Shaping a nanobody interface on UPF0250 protein KDI19_15805

On UPF0250 protein KDI19_15805, from Gammaproteobacteria, the nanobody covers a helix, the nearby N-terminal segment and a group of strands. CDR2 lies along the helix, where nonpolar and charged side chains mingle. CDR3 spreads over a hydrophobic patch on the strands and its basic neighbours, while CDR1 meets the C-terminal strand.

Target sequence: MTTTPRIEFPCDYPVKVIAEAEEGLLHEVVSIAQRHDPTLVMTRVTERMSRNGAYNAITIQLWATGEGQLQRLFEELKECQAVRMVL

Starting nanobody: QVQLVESGGGLVQPGGSLRLSCAASGFTFEIDQMAWFRQAPGKEREGVSWLNLKIGITTYVDSVKDRFTISRHNANNTVYLQMNMLKPEDTAIYYCAAIAFDDDEDDLSIIEYWGQGTQVTVSS

The predicted pose of the binder on its target:
Amino acid sequence: MTTTPRIEFPCDYPVKVIAEAEEGLLHEVVSIAQRHDPTLVMTRVTERMSRNGAYNAITIQLWATGEGQLQRLFEELKECQAVRMVL
Amino acid sequence: QVQLVESGGGLVQPGGSLRLSCAASGFTFEIDQMAWFRQAPGKEREGVSWLNLKIGITTYVDSVKDRFTISRHNANNTVYLQMNMLKPEDTAIYYCAAIAFDDDEDDLSIIEYWGQGTQVTVSS
């Protein structure tokens, strides 16, 4: 038997994408996220590089409307070659 | 000391099922994600399934969707991978991983812990 923590939808959810630095990655990630949240604009997206330059962290403040939405978004983001992790 | 111990691998015929377990112990901080990866002979290690421990969302690589299920036991920090309708291409060493994302104010770090792996062989 398993129990999974729940969140209440709708909500703002900070999706974190951790990836190797790659030209065009930010555009690709934002395009994917916009298909799942049409309200997403660039002011809700931030990008940080790790101190040693090994990877980038892209944070998207997503309007999360359902579990299925997040599942599909996470799966699509993981298909990007440079993406190491989606949280 | 952090430990991840996988079990449940073995030899099974095509169409069969196996349930892998990953017992996690020794963590003194929150883990953000548990995952299963696999590595077939001569291939790169690939992700199979992920469980977000904070919100409970599960995701899968397309090749195992609707056949594999990741789950957890809340009380024991044990994560499972139920593998149904197994195919020869599922043959691989399966690894459990625990991942923490440390977003310190001045630095970002990813901390990954890996088990030793358990062999799954699907053959007639």

All structures and outcomes here are predictions, and none rests on a measurement. Numbering runs sequentially along each chain and follows no antibody scheme. Each mutant is made from, and compared with, the parent sequence, meaning the best design so far.

1. I55F and G56Y alter CDR2, where Ile55 rests against target Ile7 and Tyr13, and Gly56 grazes target Thr4. The mutant is predicted to bind about as well as the parent sequence, which stays. Phe55 keeps the same partners and Tyr56 leans on Thr4, so the added bulk seems tolerated without net benefit.

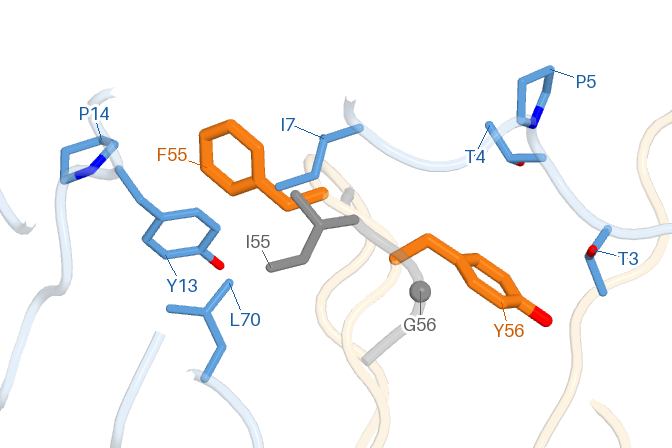
I55F and G56Y near target Thr4, Ile7 and Tyr13, with old side chains gray, new ones orange and target residues blue. The close-ups each come from a single predicted structure, whose polar contacts are dashed; a bond that most other predictions lack is treated as absent in the text.

2. W50Q replaces a CDR2 tryptophan lying against Lys78 of the target helix. Once it is made, the modelled interaction is undermined, so Trp50 stays. Gln50 hydrogen-bonds to Lys78, but binder Thr59 loses contact with target Phe74 and Glu75. The broad ring probably supplies packing that a hydrogen bond cannot replace.

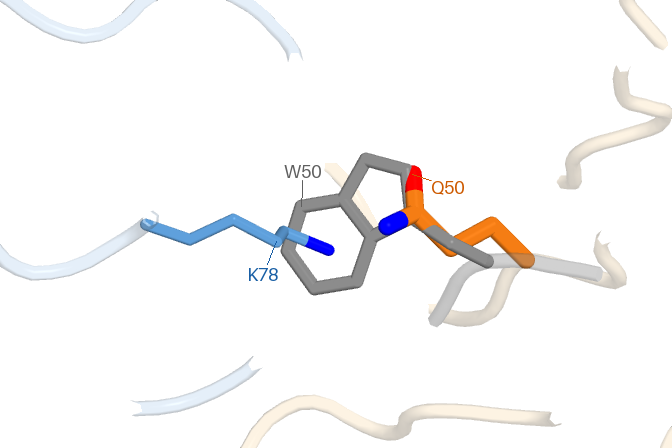
W50Q beside target Lys78.

3. E105D shortens a CDR3 residue whose backbone hydrogen-bonds to target Arg48. With it in place, predicted binding stays level, and Glu105 is retained. Asp105 only brushes Arg48, while binder Asp103 trades its salt bridge to that arginine for a backbone hydrogen bond. The loop apparently has comparable ways to engage Arg48.

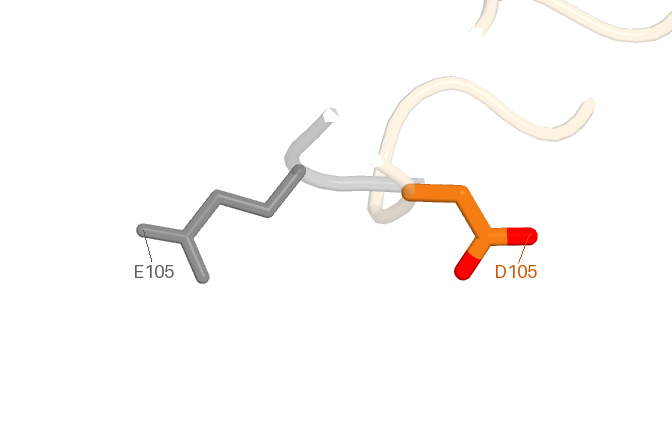
E105D, with no target residue near enough to be drawn.

4. I57S and T59L change CDR2 along the helix. Ile57 touches target Glu67, Leu70 and Gln71, and Thr59 touches target Phe74 and Glu75. The pair is predicted to yield a far looser binder and is dropped. The nanobody cannot be placed reliably, leaving its contacts unknown. Lost nonpolar bulk at 57 is a plausible cause, but either substitution could be responsible.

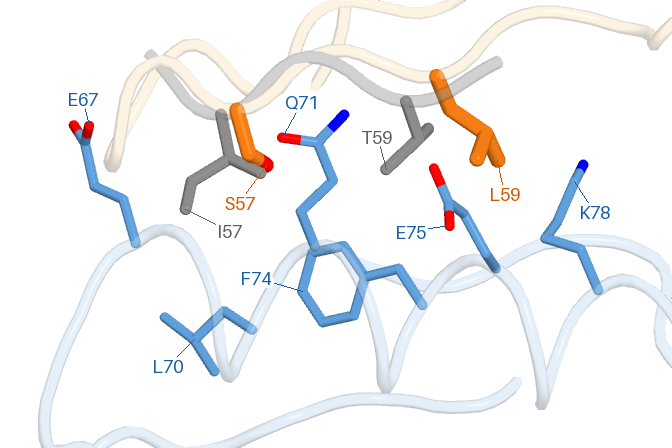
I57S and T59L with target Glu67, Leu70, Gln71, Phe74 and Glu75.

5. D106Q neutralizes a CDR3 residue that skims target Arg48 and Arg51. The computed hold on the target is neither tighter nor looser, and Asp106 remains. The backbone of Gln106 hydrogen-bonds to Arg51, and the charge at this peripheral position appears dispensable.

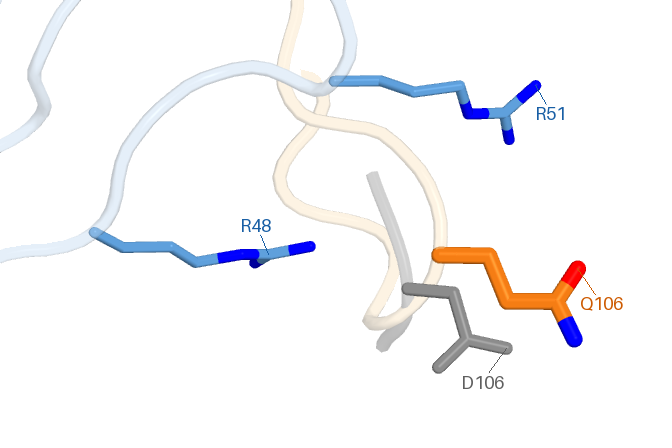
D106Q near target Arg48 and Arg51.

6. D103E lengthens the CDR3 acid that forms salt bridges with target Lys16 and Arg48. Against the parent sequence, it wins on predicted binding and is carried forward. Glu103 keeps the same bridges, so the contacts do not explain the gain. Its extra methylene may let the charges meet with less strain.

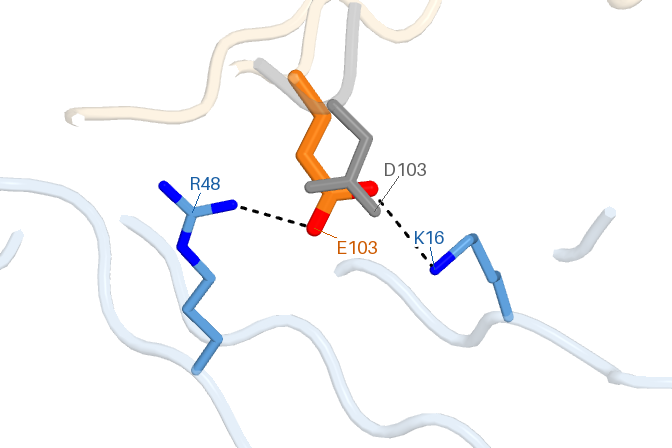
D103E with target Lys16 and Arg48.

7. I57L and F101L come together. In the current parent sequence, CDR2 Ile57 touches target Glu67, Leu70, Gln71 and Phe74, while CDR3 Phe101 touches target Lys16, Ile18 and Leu87. The mutant is expected to bind more avidly, and both substitutions are kept. Leu57 has unchanged partners, and Leu101 gives up only Lys16. Leucine may fit either site more comfortably, but the contributions cannot be separated.

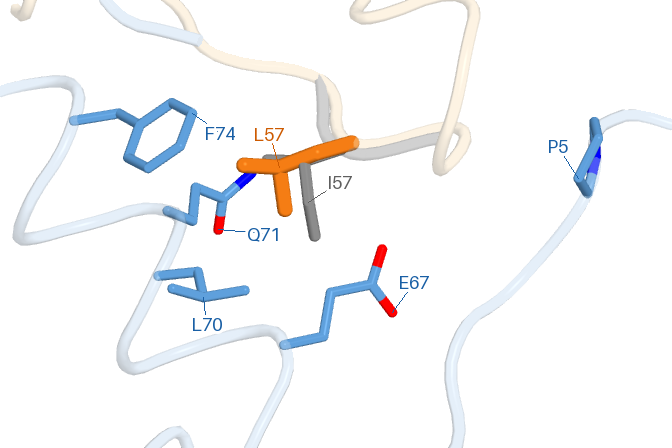
I57L among target Glu67, Leu70, Gln71 and Phe74.

8. Q33E adds a charge in CDR1, where Gln33 hydrogen-bonds to the backbone of target Val86 and contacts target Leu87. Once it is made, the predicted interaction is strengthened, and Glu33 joins the parent sequence. It leaves those partners for a salt bridge with target Lys78, a charge pairing that probably outweighs the loss.

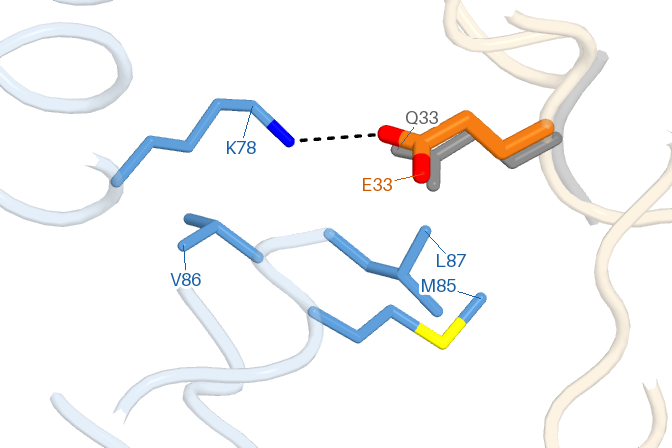
Q33E with target Lys78, Val86 and Leu87.

9. I110W enlarges a CDR3 side chain nestled against target Ile18, Tyr55 and Arg84. With it in place, computed binding falls, so Ile110 stays. Trp110 exchanges Arg84 for target Met85, and binder Leu108 shifts from target Arg48 toward Ile18 and Ala57. The large ring seems to push the loop into a less favorable arrangement.

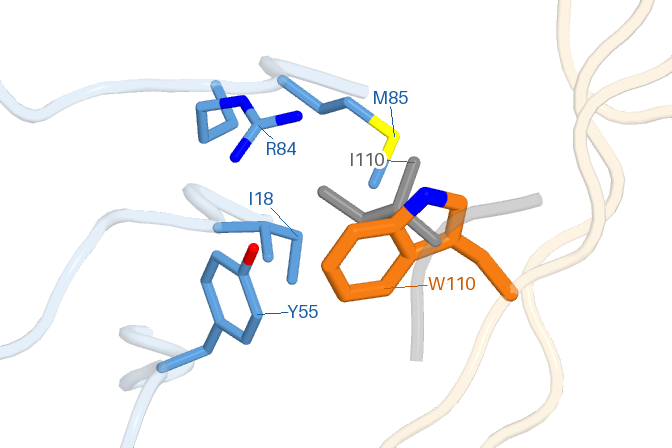
I110W with target Ile18, Tyr55, Arg84 and Met85.

10. I55Q puts an amide where CDR2 meets target Ile7 and Tyr13. It is expected to yield a much looser binder and is discarded. Gln55 still reaches Tyr13 but loses Ile7. Since phenylalanine is tolerated in mutant 1, this site probably needs nonpolar character more than one exact shape.

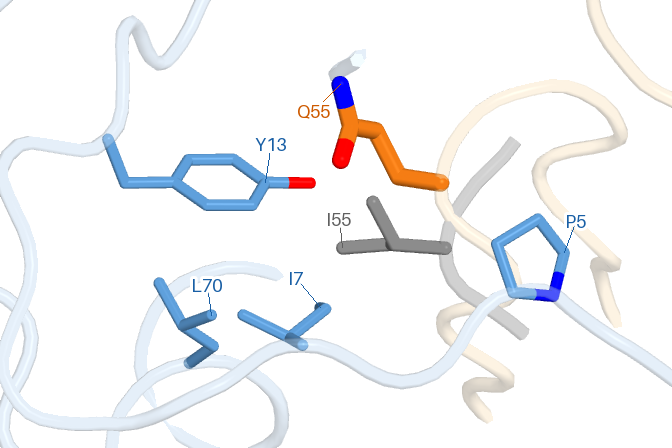
I55Q near target Pro5, Ile7, Tyr13 and Leu70.

11. L57Y replaces the CDR2 leucine seated against target Glu67, Leu70, Gln71 and Phe74. The modelled hold is far looser, and Leu57 is retained. Tyr57 loses Glu67, and target Glu75 loses both its hydrogen bond from the backbone of binder Tyr60 and its salt bridge with binder Lys65. The ring may lever the adjoining framework off the helix.

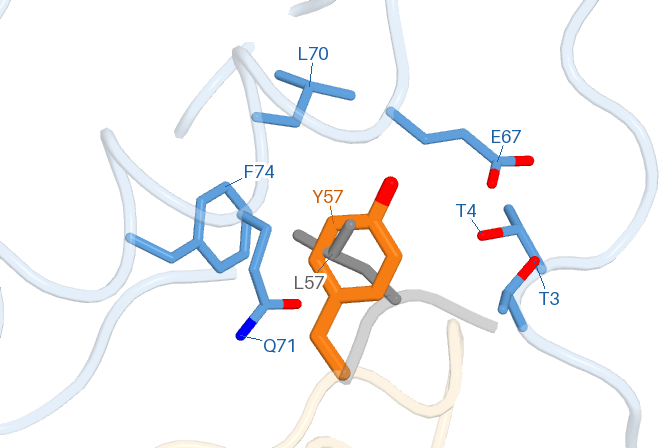
L57Y with target Glu67, Leu70, Gln71 and Phe74.

12. T59N changes a CDR2 threonine that now lies against target Gln71 and Glu75. Against the parent sequence, it loses heavily on predicted binding and is set aside. Asn59 still touches Glu75 and hydrogen-bonds to the Gln71 backbone, but the bond from binder Tyr60 to Glu75 disappears. Threonine's compact, branched shape probably seats this segment better.

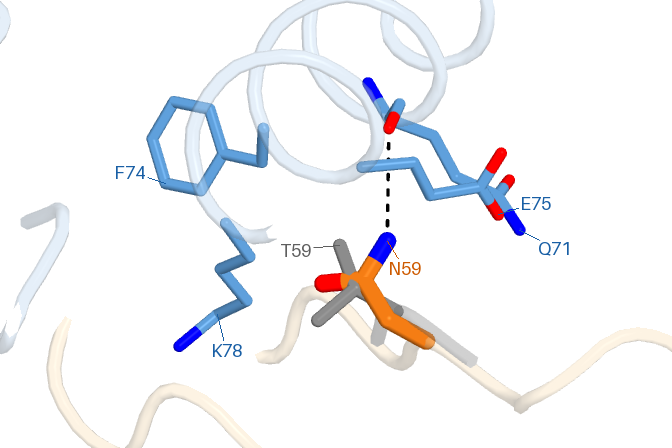
T59N beside target Gln71, Phe74, Glu75 and Lys78.

13. T59H and D104Y affect separate loops. CDR2 Thr59 contacts target Gln71 and Glu75, and the backbone of CDR3 Asp104 hydrogen-bonds to target Arg48. The mutant is predicted to bind far less avidly and is dropped. His59 meets target Glu75 and Lys78, Tyr104 finds no lasting partner, and binder Tyr60 and Lys65 release Glu75. Disruption along the helix would echo mutant 12, though D104Y may contribute.

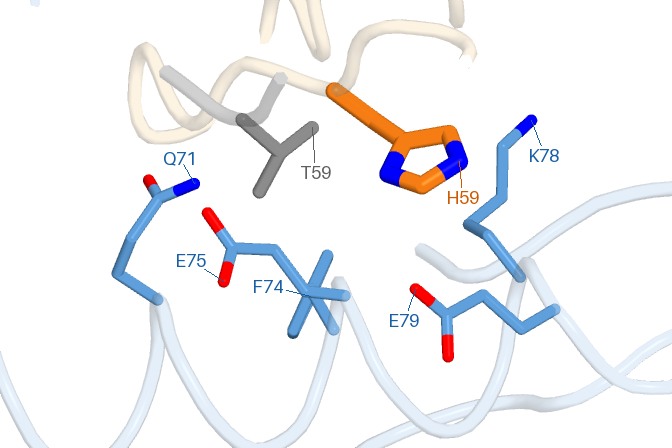
T59H with target Gln71, Glu75 and Lys78.

14. A100V and L101W add bulk to CDR3, where Ala100 grazes target Met85 and Leu101 contacts target Ile18 and Leu87. Once they are made, the computed interaction is weakened, and neither is kept. Val100 makes no persistent contact, while Trp101 additionally reaches target Lys16 and Ala57. Binder Asp107 loses its backbone bond to target Arg48, suggesting that one or both substitutions distort the loop.

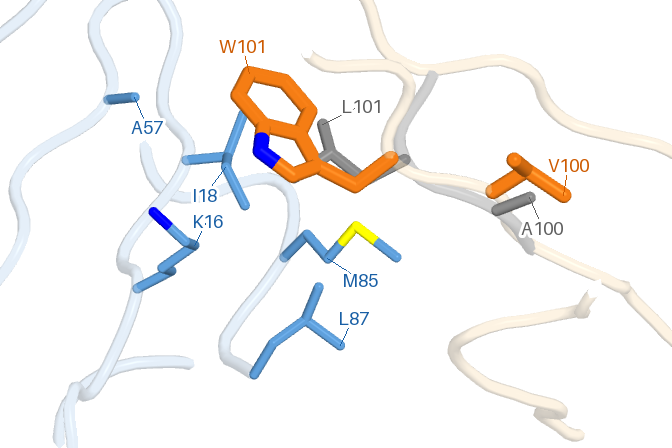
A100V and L101W with target Lys16, Ile18, Ala57, Met85 and Leu87.

15. L57F places a nonpolar ring where CDR2 Leu57 touches target Glu67, Leu70, Gln71 and Phe74. With it in place, predicted binding falls sharply, so leucine stays. Phe57 keeps those partners, but binder Thr59 loses Gln71 and binder Tyr60 loses its bond to target Glu75. The resemblance to L57Y points to ring bulk as the likely problem, with or without a hydroxyl.

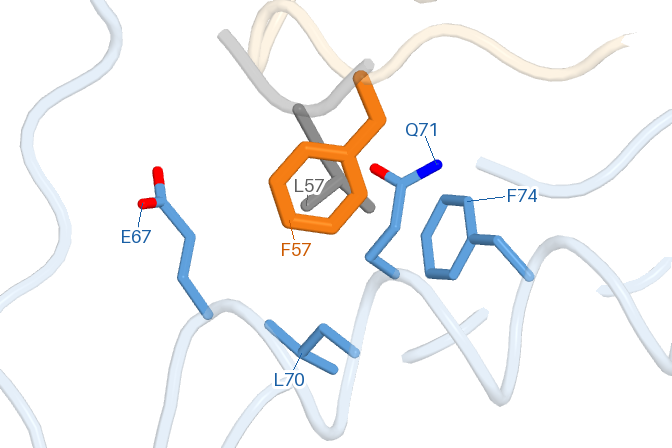
L57F among target Glu67, Leu70, Gln71 and Phe74.

16. T58A and E112Y replace CDR2 Thr58, whose backbone hydrogen-bonds to target Gln71, and CDR3 Glu112, which forms a salt bridge with target Arg84. They are predicted to yield a binder about equivalent to the parent sequence and are not adopted. Ala58 preserves the backbone bond, while Tyr112 scarcely reaches Arg84. Either that bridge contributes little or rearranged contacts elsewhere compensate.

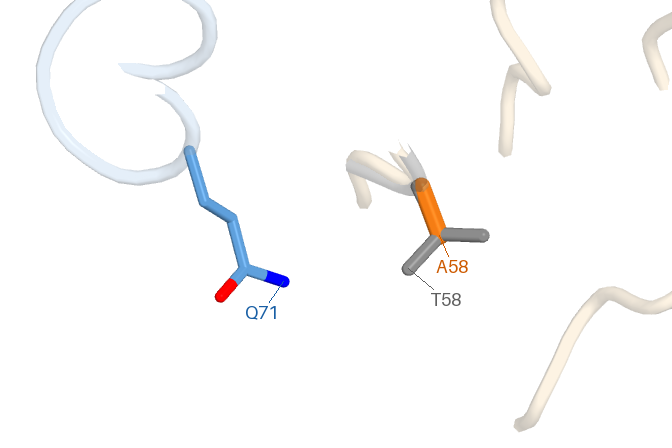
T58A beside target Gln71.

The best design is mutant 8, which carries Q33E, I57L, F101L and D103E. It is predicted to bind far better than the starting nanobody, and its interface is modelled with confidence.

Final sequence: QVQLVESGGGLVQPGGSLRLSCAASGFTFEIDEMAWFRQAPGKEREGVSWLNLKIGLTTYVDSVKDRFTISRHNANNTVYLQMNMLKPEDTAIYYCAAIALDEDEDDLSIIEYWGQGTQVTVSS

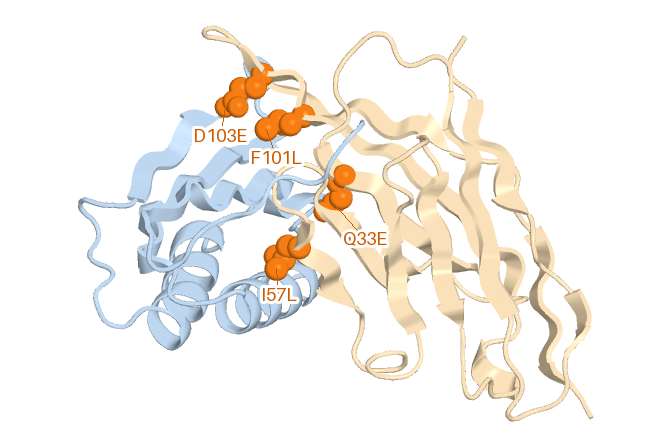
The final complex, with the target pale blue, the binder pale orange and the side chains that differ from the start as orange spheres.

On the helix side of this target, the predictions favor a closely fitted CDR2: tryptophan at 50, a nonpolar residue at 55 for target Ile7 and Tyr13, a medium aliphatic residue such as leucine at 57, and threonine at 59. They also favor complementary charges, with binder Glu33 facing target Lys78, and an undisturbed framework in which Lys65 and the Tyr60 backbone hold target Glu75.

On the strands, they favor aliphatic side chains at binder positions 101 and 110 around target Ile18, and glutamate at 103 for target Lys16 and Arg48. Binder positions 56, 58, 105, 106 and 112 appear tolerant of the substitutions tried. The predictions argue against rings at 57, amides at 50, 55 and 59, tryptophan at 110, and enlarging 100 and 101 together. An added hydrogen bond or a larger side chain seems to offer little when it unseats the neighbouring contacts.